The starting design is a 125-residue nanobody that sits against a largely helical, hydrophobic patch on an acyl carrier protein from Eggerthellaceae. All structures and effects described here are computed predictions, and none has been confirmed by experiment.

Target sequence: MEISTEQIKQIVENVNPSALNSDGLIEEGALDSLDIVTLVADFEEAVGASIDVSYITPENFSSIEAMAAFLKKAQGEN

Starting nanobody: QVQLVESGGGSVQAGGSLRLSCAASGRTDGLLLMAWFRQAPGKERENVAVIQLHNGSTYYAESVKGRFTISRDNAKNTVYLQMNSLKPEDTAVYYCAASVFLSEKPTLPSAYEYWGQGTQVTVSS

Predicted structure:
């Protein structure tokens, strides 16, 4: 199941409403360790697949577009 | 929020050993990297060792390979640095660092969001 950028944006805002700026970028340091764990769990539920820990990189969590790209790859690996 | 507290620093004669500890507290569930860095007077902070918390994989700077070992407590978010065969060149403030990400460049200080206050290690000849 492919997740849309709008779905990703809503998930991020639900986890931390301050993390995302108007350009779709995640401010450096805005997401703490609990936020990341929660985001991964919510992403896994939304895409219906597990996400390997190798995807949890600063680049993949730097923007909504980066999240969309890595989630598409992670779905293909299941 | 994560707090890191180092302990175990001190003074030792060359050839001696010390064991540093770094206790992580707070919201530690998502930590993926922990590392030791050091900074000697007049030098830049440099990586000493890295451990990936999810799989236990380790990395060491060339200057400490075979002498230092990074390890972790499986039940706790505590990381250790066993320092053997210490040399005067190892004299520095040692810092613990942690990250929620698997950085491609884990030897750079910029890879880490959380830092301890540092603990002094002094090796006399």
């Amino acid at each position: 199941m492919e997740i849309s950028t709008e779905q990703i944006k809503q998930i991020v805002e639900n986890v931390n409403p301050s993390a995302l700026n108007s350009d779709g970028l995640i401010e450096e340091g805005a997401l703490d360790s609990l936020d990341i764990v929660t985001l991964v769990a919510d992403f896994e539920e939304a895409v219906g697949a597990s996400i390997d820990v190798s995807y949890i990189t600063p680049e993949n969590f730097s923007s909504i577009e980066a999240m969309a790209a890595f989630l598409k790859k992670a779905q293909g690996e299941n | 929020q994560v707090q890191l507290v180092e302990s175990g620093g001190g003074s030792v004669q060359a050839g001696g050993s010390l064991r540093l500890s770094c206790a992580a507290s707070g919201r530690t569930d998502g930590l993926l990297l922990m590392a030791w860095f050091r900074q000697a007077p007049g030098k830049e902070r440099e990586n000493v060792a890295v451990i990936q918390l999810h799989n236990g994989s380790t990395y060491y700077a060339e200057s400490v390979k075979g002498r230092f070992t990074i390890s972790r407590d499986n039940a706790k978010n505590t990381v250790y640095l066993q320092m053997n065969s210490l040399k005067p060149e190892d004299t520095a403030v040692y810092y613990c660092a942690a990250s929620v990400f698997l950085s491609e460049k884990p030897t750079l200080p910029s890879a880490y969001e959380y830092w301890g206050q540092g603990t002094q290690v002094t090796v006399s000849s």

Numbering is sequential along each chain, and residues belong to the nanobody unless marked as the target's. In CDR3, Phe101 nestles among target Ile36, Ile56, Thr57, Pro58 and Phe61, while Val100 meets target Ser33 and Ile36. Leu102 rests on target Val53 and shares a main-chain hydrogen bond with target Ile56. Leu32 of CDR1 covers target Val53 and Ile56, and His54 of CDR2 also reaches that valine. Arg27 of CDR1 lies along target Leu34 and makes a backbone hydrogen bond to target Ser33. This design is the first baseline.

Design 1 combines Gly30Met, Leu32Ile and Leu102His and is predicted to bind more weakly. Both leucines originally touch target Val53, so altered branching and a polar ring may fit that surface poorly. The variant cannot be placed reliably, leaving its new contacts unknown.

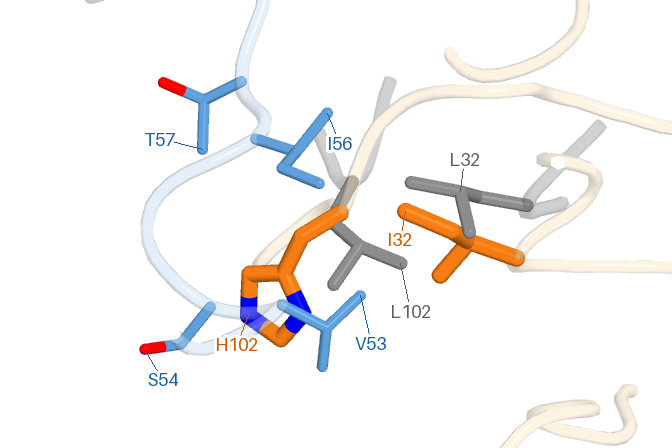
Leu102His and Leu32Ile near target Val53 and Ile56, with old side chains gray, new ones orange and target residues blue. These views use one predicted model apiece and draw its polar contacts as dashes; some don't hold up in repeat predictions, and the text doesn't count them.

Design 2, with Thr28Pro, Leu102Tyr and Ser103Val, is disfavored by the calculation. Thr28 and Ser103 only graze target Ser33 and Pro58, respectively, so Leu102 is the main contact replaced. Proline could also distort CDR1, but the modelled complex is too uncertain to tell.

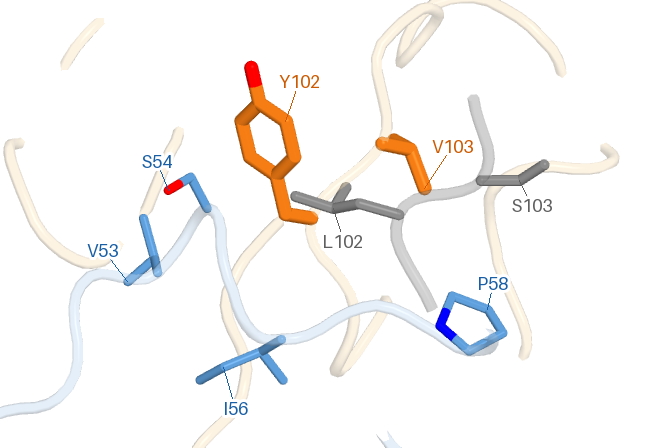
Leu102Tyr and Ser103Val beside target Val53, Ile56 and Pro58.

Design 3 introduces Gly30Pro, Leu32Arg and Leu102Phe, a set predicted to be severely damaging. No dependable binding mode emerges. Arginine puts a charge where leucine covered target Val53 and Ile56, and proline restricts a flexible backbone position; either could contribute.

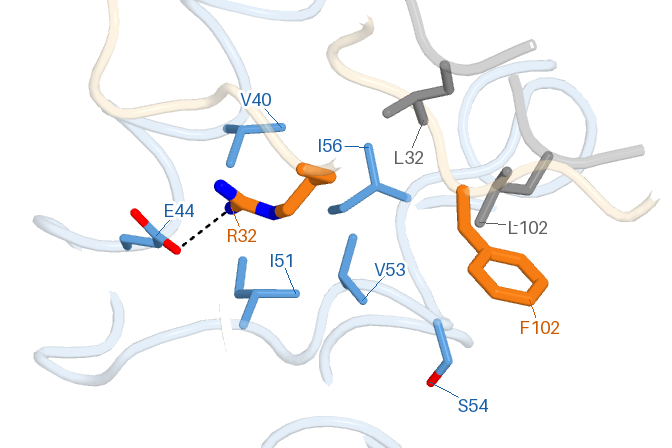
Leu102Phe and Leu32Arg with target Val40, Glu44, Val53 and Ile56.

In design 4, Arg27Thr, Asp29Ala and Leu102Trp are predicted to be tolerated, with essentially no net change. Thr27 gives up the contact with target Leu34 but adds a hydrogen bond to target Ser33. Trp102 keeps the main-chain bond and spreads over target Val53 and Ser54, suggesting room for a large side chain. The mutations are not retained.

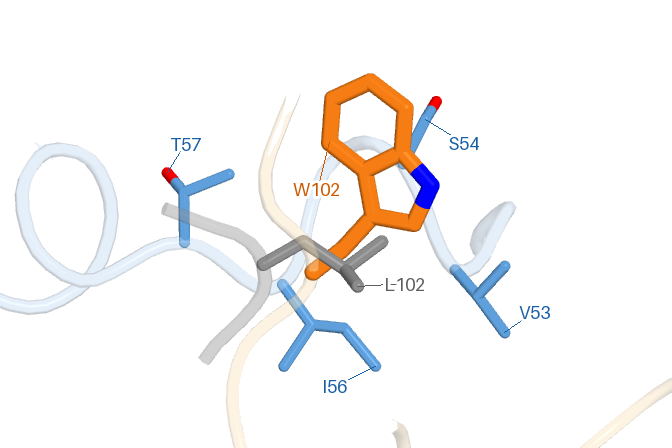
Leu102Trp beside target Val53, Ser54 and Ile56.

Design 5 carries Arg27Lys, Phe101Ile and Ser103Pro and is less likely to bind, by the model. Its placement is unresolved. Isoleucine may be too small to span target Ile36, Pro58 and Phe61 as the phenyl ring does, and proline may strain CDR3.

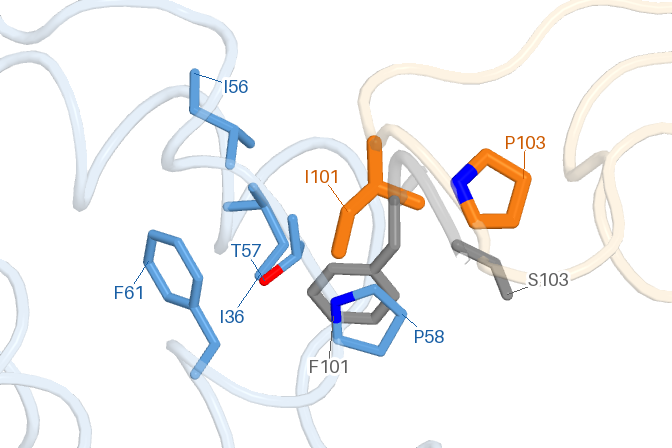
Phe101Ile and Ser103Pro with target Ile36, Pro58 and Phe61.

With Arg27Tyr, Leu32Lys and Phe101Met, design 6 is predicted to bind much more weakly. All three replace interface residues, and the new contacts cannot be assigned. A charge near target Val53 and Ile56 and the loss of the central ring are both plausible causes.

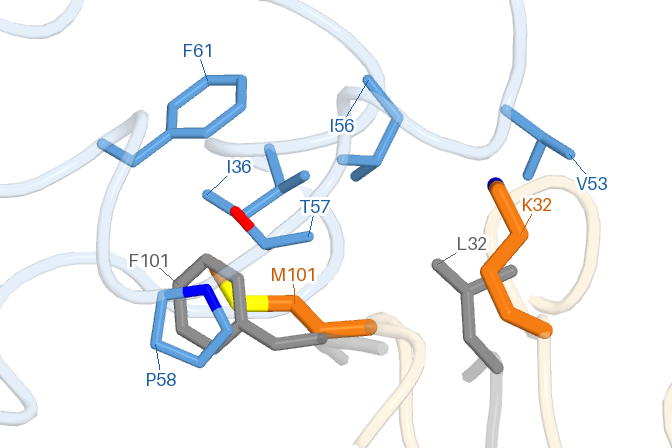
Phe101Met and Leu32Lys among target Ile36, Val53, Ile56 and Phe61.

Gly30Thr, Leu102Tyr and Tyr114Ser, in design 7, are together predicted to be harmful. Gly30 and Tyr114 originally lie at the fringe, near target Ser33. Leu102Tyr is shared with design 2, which casts suspicion on it, although neither design isolates it or yields a trustworthy complex.

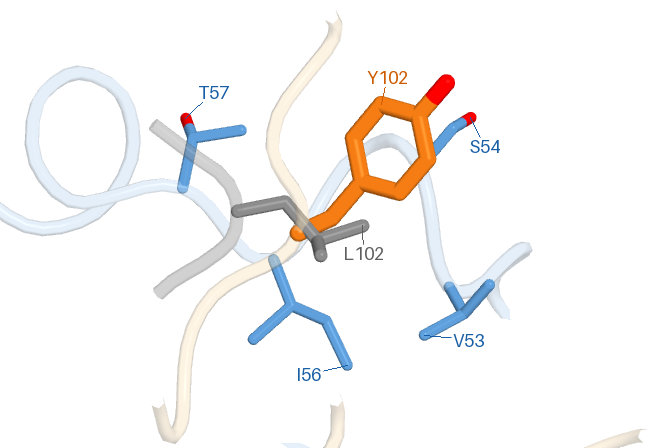
Leu102Tyr next to target Val53, Ser54 and Ile56.

Design 8 contains Leu32Met, Phe101Tyr and Leu102Ala and is strongly disfavored by the calculation. Its geometry is uncertain, but tyrosine would bring a hydroxyl into mostly nonpolar surroundings, and alanine would cover less of target Val53.

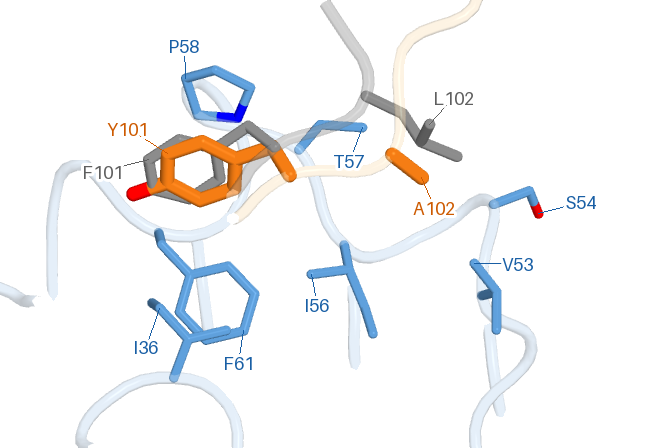
Phe101Tyr and Leu102Ala with target Ile36, Val53, Ile56 and Phe61.

Design 9, bearing Gly30Arg, Glu104Asp and Lys105Glu, is predicted to bind more weakly. In the baseline, Glu104 already lies near target Glu59, so turning Lys105 acidic may add repulsion. Arginine also adds bulk where glycine skims target Ser33 and Val37. No reliable arrangement is available to test either idea.

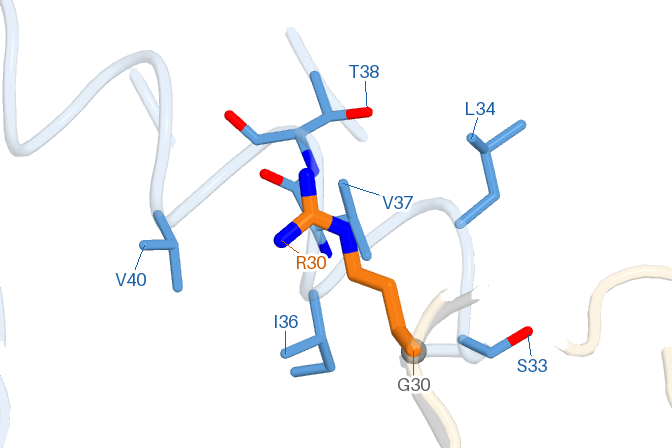
Gly30Arg, laid onto the baseline pose, near target Ser33, Val37 and Val40.

Design 10 introduces Asp29Ile, Asn55Asp and Leu102Met and is predicted to bind more tightly. Ile29 settles against target Val37, which aspartate only brushed, and this hydrophobic match may explain the gain. Met102 preserves leucine's contacts, Asp55 has no steady partner, and Val100 loses touch with target Ile36. This design becomes the baseline.

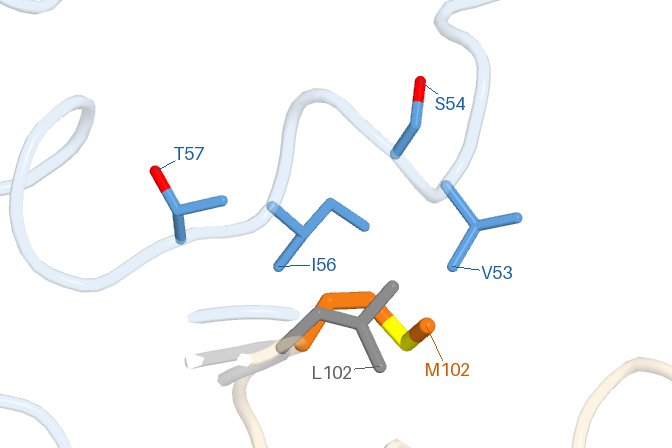
Leu102Met beside target Val53, Ser54 and Ile56.

Design 11 applies Ile29Tyr, Leu32Val and Phe101Tyr and is far less likely to bind, by the model. The mutations alter the contact with target Val37, shorten a side chain resting on target Ile56 and make the central ring more polar. With no credible placement, their individual effects remain unclear.

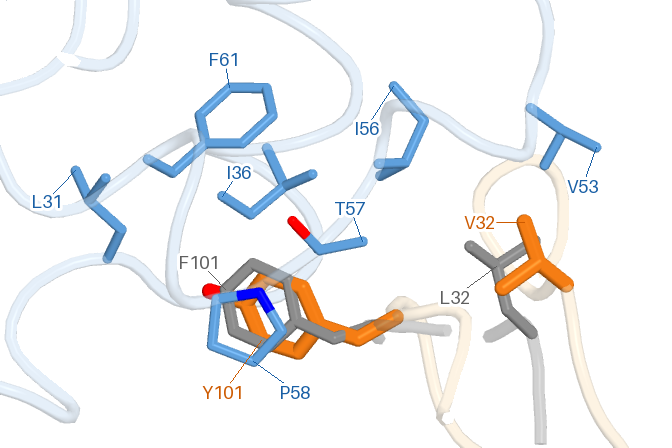
Phe101Tyr and Leu32Val among target Ile36, Val53, Ile56 and Phe61.

In design 12, Arg27Asp, Ser57Ile and Pro106His are predicted to be advantageous. Asp27 keeps the backbone bond to target Ser33 but forfeits the contact with target Leu34 and a salt bridge that the baseline's arginine makes with target Asp32. Positions 57 and 106 make no lasting contact. Compensation may come from elsewhere: Val100 regains target Ile36, and Tyr114 leans on target Ser33 and hydrogen-bonds to its backbone. All three mutations are carried forward.

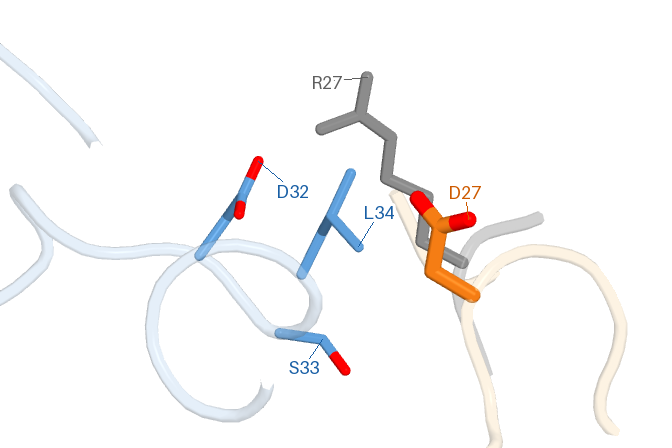
Arg27Asp near target Asp32, Ser33 and Leu34.

Design 13 adds Gly30Arg, Ser103Thr and Leu108Arg and is predicted to bind far more weakly. Unlike glycine, Arg30 presses against target Val37 and forms a salt bridge with target Glu44. However, Ile29 loses that valine and Tyr114 loses its hydrogen bond. Since positions 103 and 108 have no steady target partners, Arg30 may be displacing more useful interactions than it supplies.

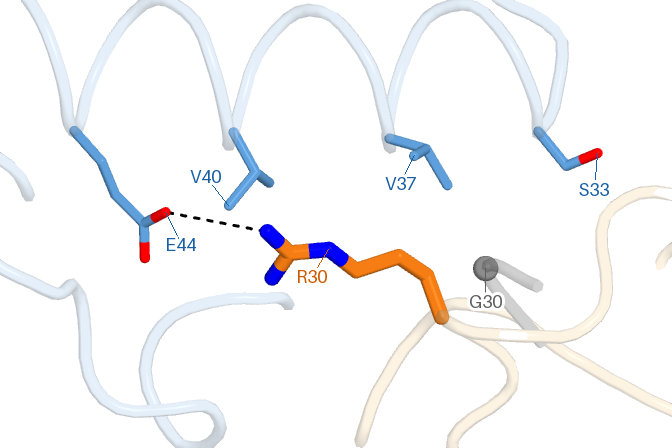
Gly30Arg with target Ser33, Val37, Val40 and Glu44.

Asp27Arg, Ser99Thr and Met102Leu, in design 14, are predicted to be very harmful. Arg27 recovers target Leu34, Leu102 keeps the main-chain bond, and position 99 makes no steady contact. Ile29 again parts from target Val37, though these modest shifts hardly explain so large a drop.

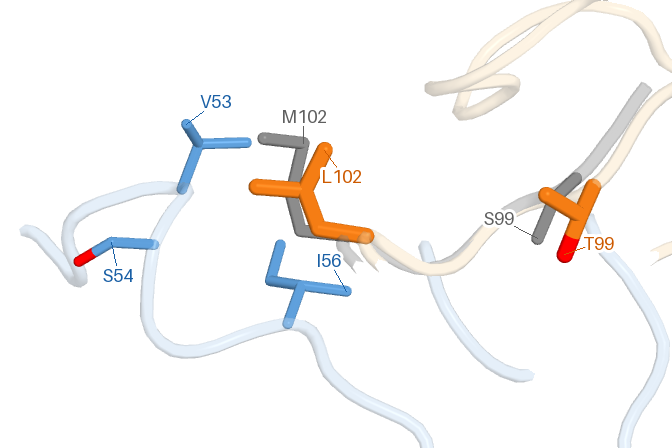
Met102Leu and Ser99Thr, shown with target Val53, Ser54 and Ile56.

Design 15 combines Leu31Phe, Ser99Thr and Tyr114Asp and is favored by the calculation. Asp114 hydrogen-bonds to target Ser33 in place of tyrosine's contacts, a suitable role for a compact acceptor. Phe31 and Thr99 do not engage the target but may adjust the loops, as Val100 gains target Val37 and Met102 regains target Val53. The baseline now includes these mutations.

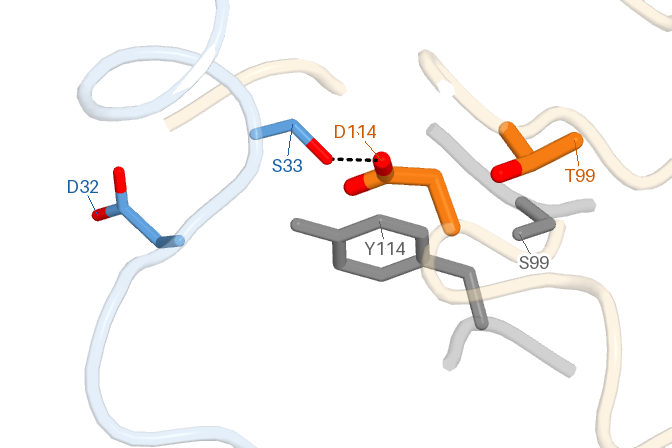
Tyr114Asp and Ser99Thr, shown with target Asp32 and Ser33.

In design 16, Gly30Asp, Ser103Thr and Leu108Arg are predicted to be helpful and are kept. Asp30, like glycine, only skims target Val37, and the other two have no steady partners, so contacts do not explain the gain. The contrast with design 13 points to Arg30 as the liability there, although the baselines differ.

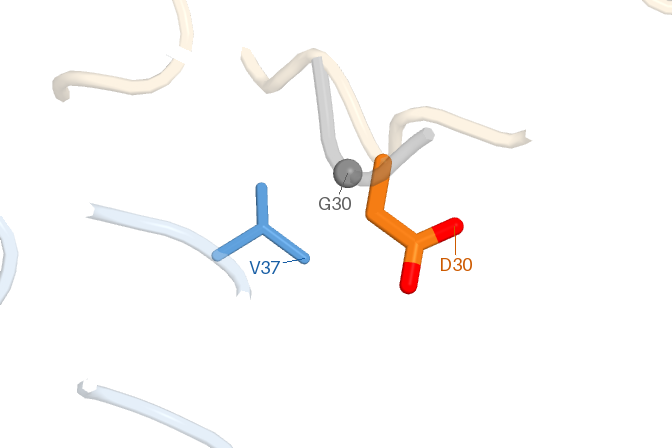
Gly30Asp near target Val37.

Design 16 is the best overall and is predicted to bind far more tightly than the starting nanobody, with moderate confidence in its modelled interface.

Final nanobody: QVQLVESGGGSVQAGGSLRLSCAASGDTIDFLLMAWFRQAPGKERENVAVIQLHDGITYYAESVKGRFTISRDNAKNTVYLQMNSLKPEDTAVYYCAATVFMTEKHTRPSAYEDWGQGTQVTVSS

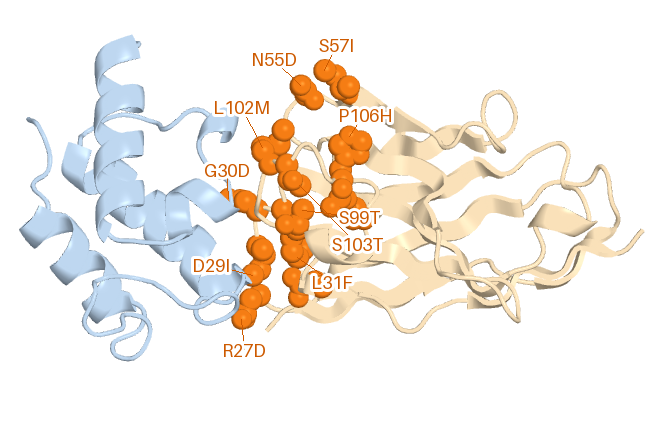
The final complex, with the target pale blue, the nanobody pale orange and side chains that differ from the start as orange spheres.

Against this target, the predictions favor a hydrophobic core: Phe101 among target Ile36, Ile56, Pro58 and Phe61, Leu32 over target Val53 and Ile56, and Val100 against target Ser33, Ile36 and Val37. His54 flanks target Val53. Position 102 should cover that valine while keeping its main-chain bond to target Ile56, which methionine, leucine and tryptophan can all do. At the rim, the predictions favor an aliphatic Ile29, which finally rests on target Ser33 and Leu34, and a hydrogen-bond partner for target Ser33 at position 114. Aspartate at 27 and 30 also accompanies gains. The predictions argue against replacing Phe101 or Leu32, placing arginine at 30, or gaining a salt bridge at the cost of hydrophobic contact. Because every design changes several residues, each of these single-position preferences remains an inference.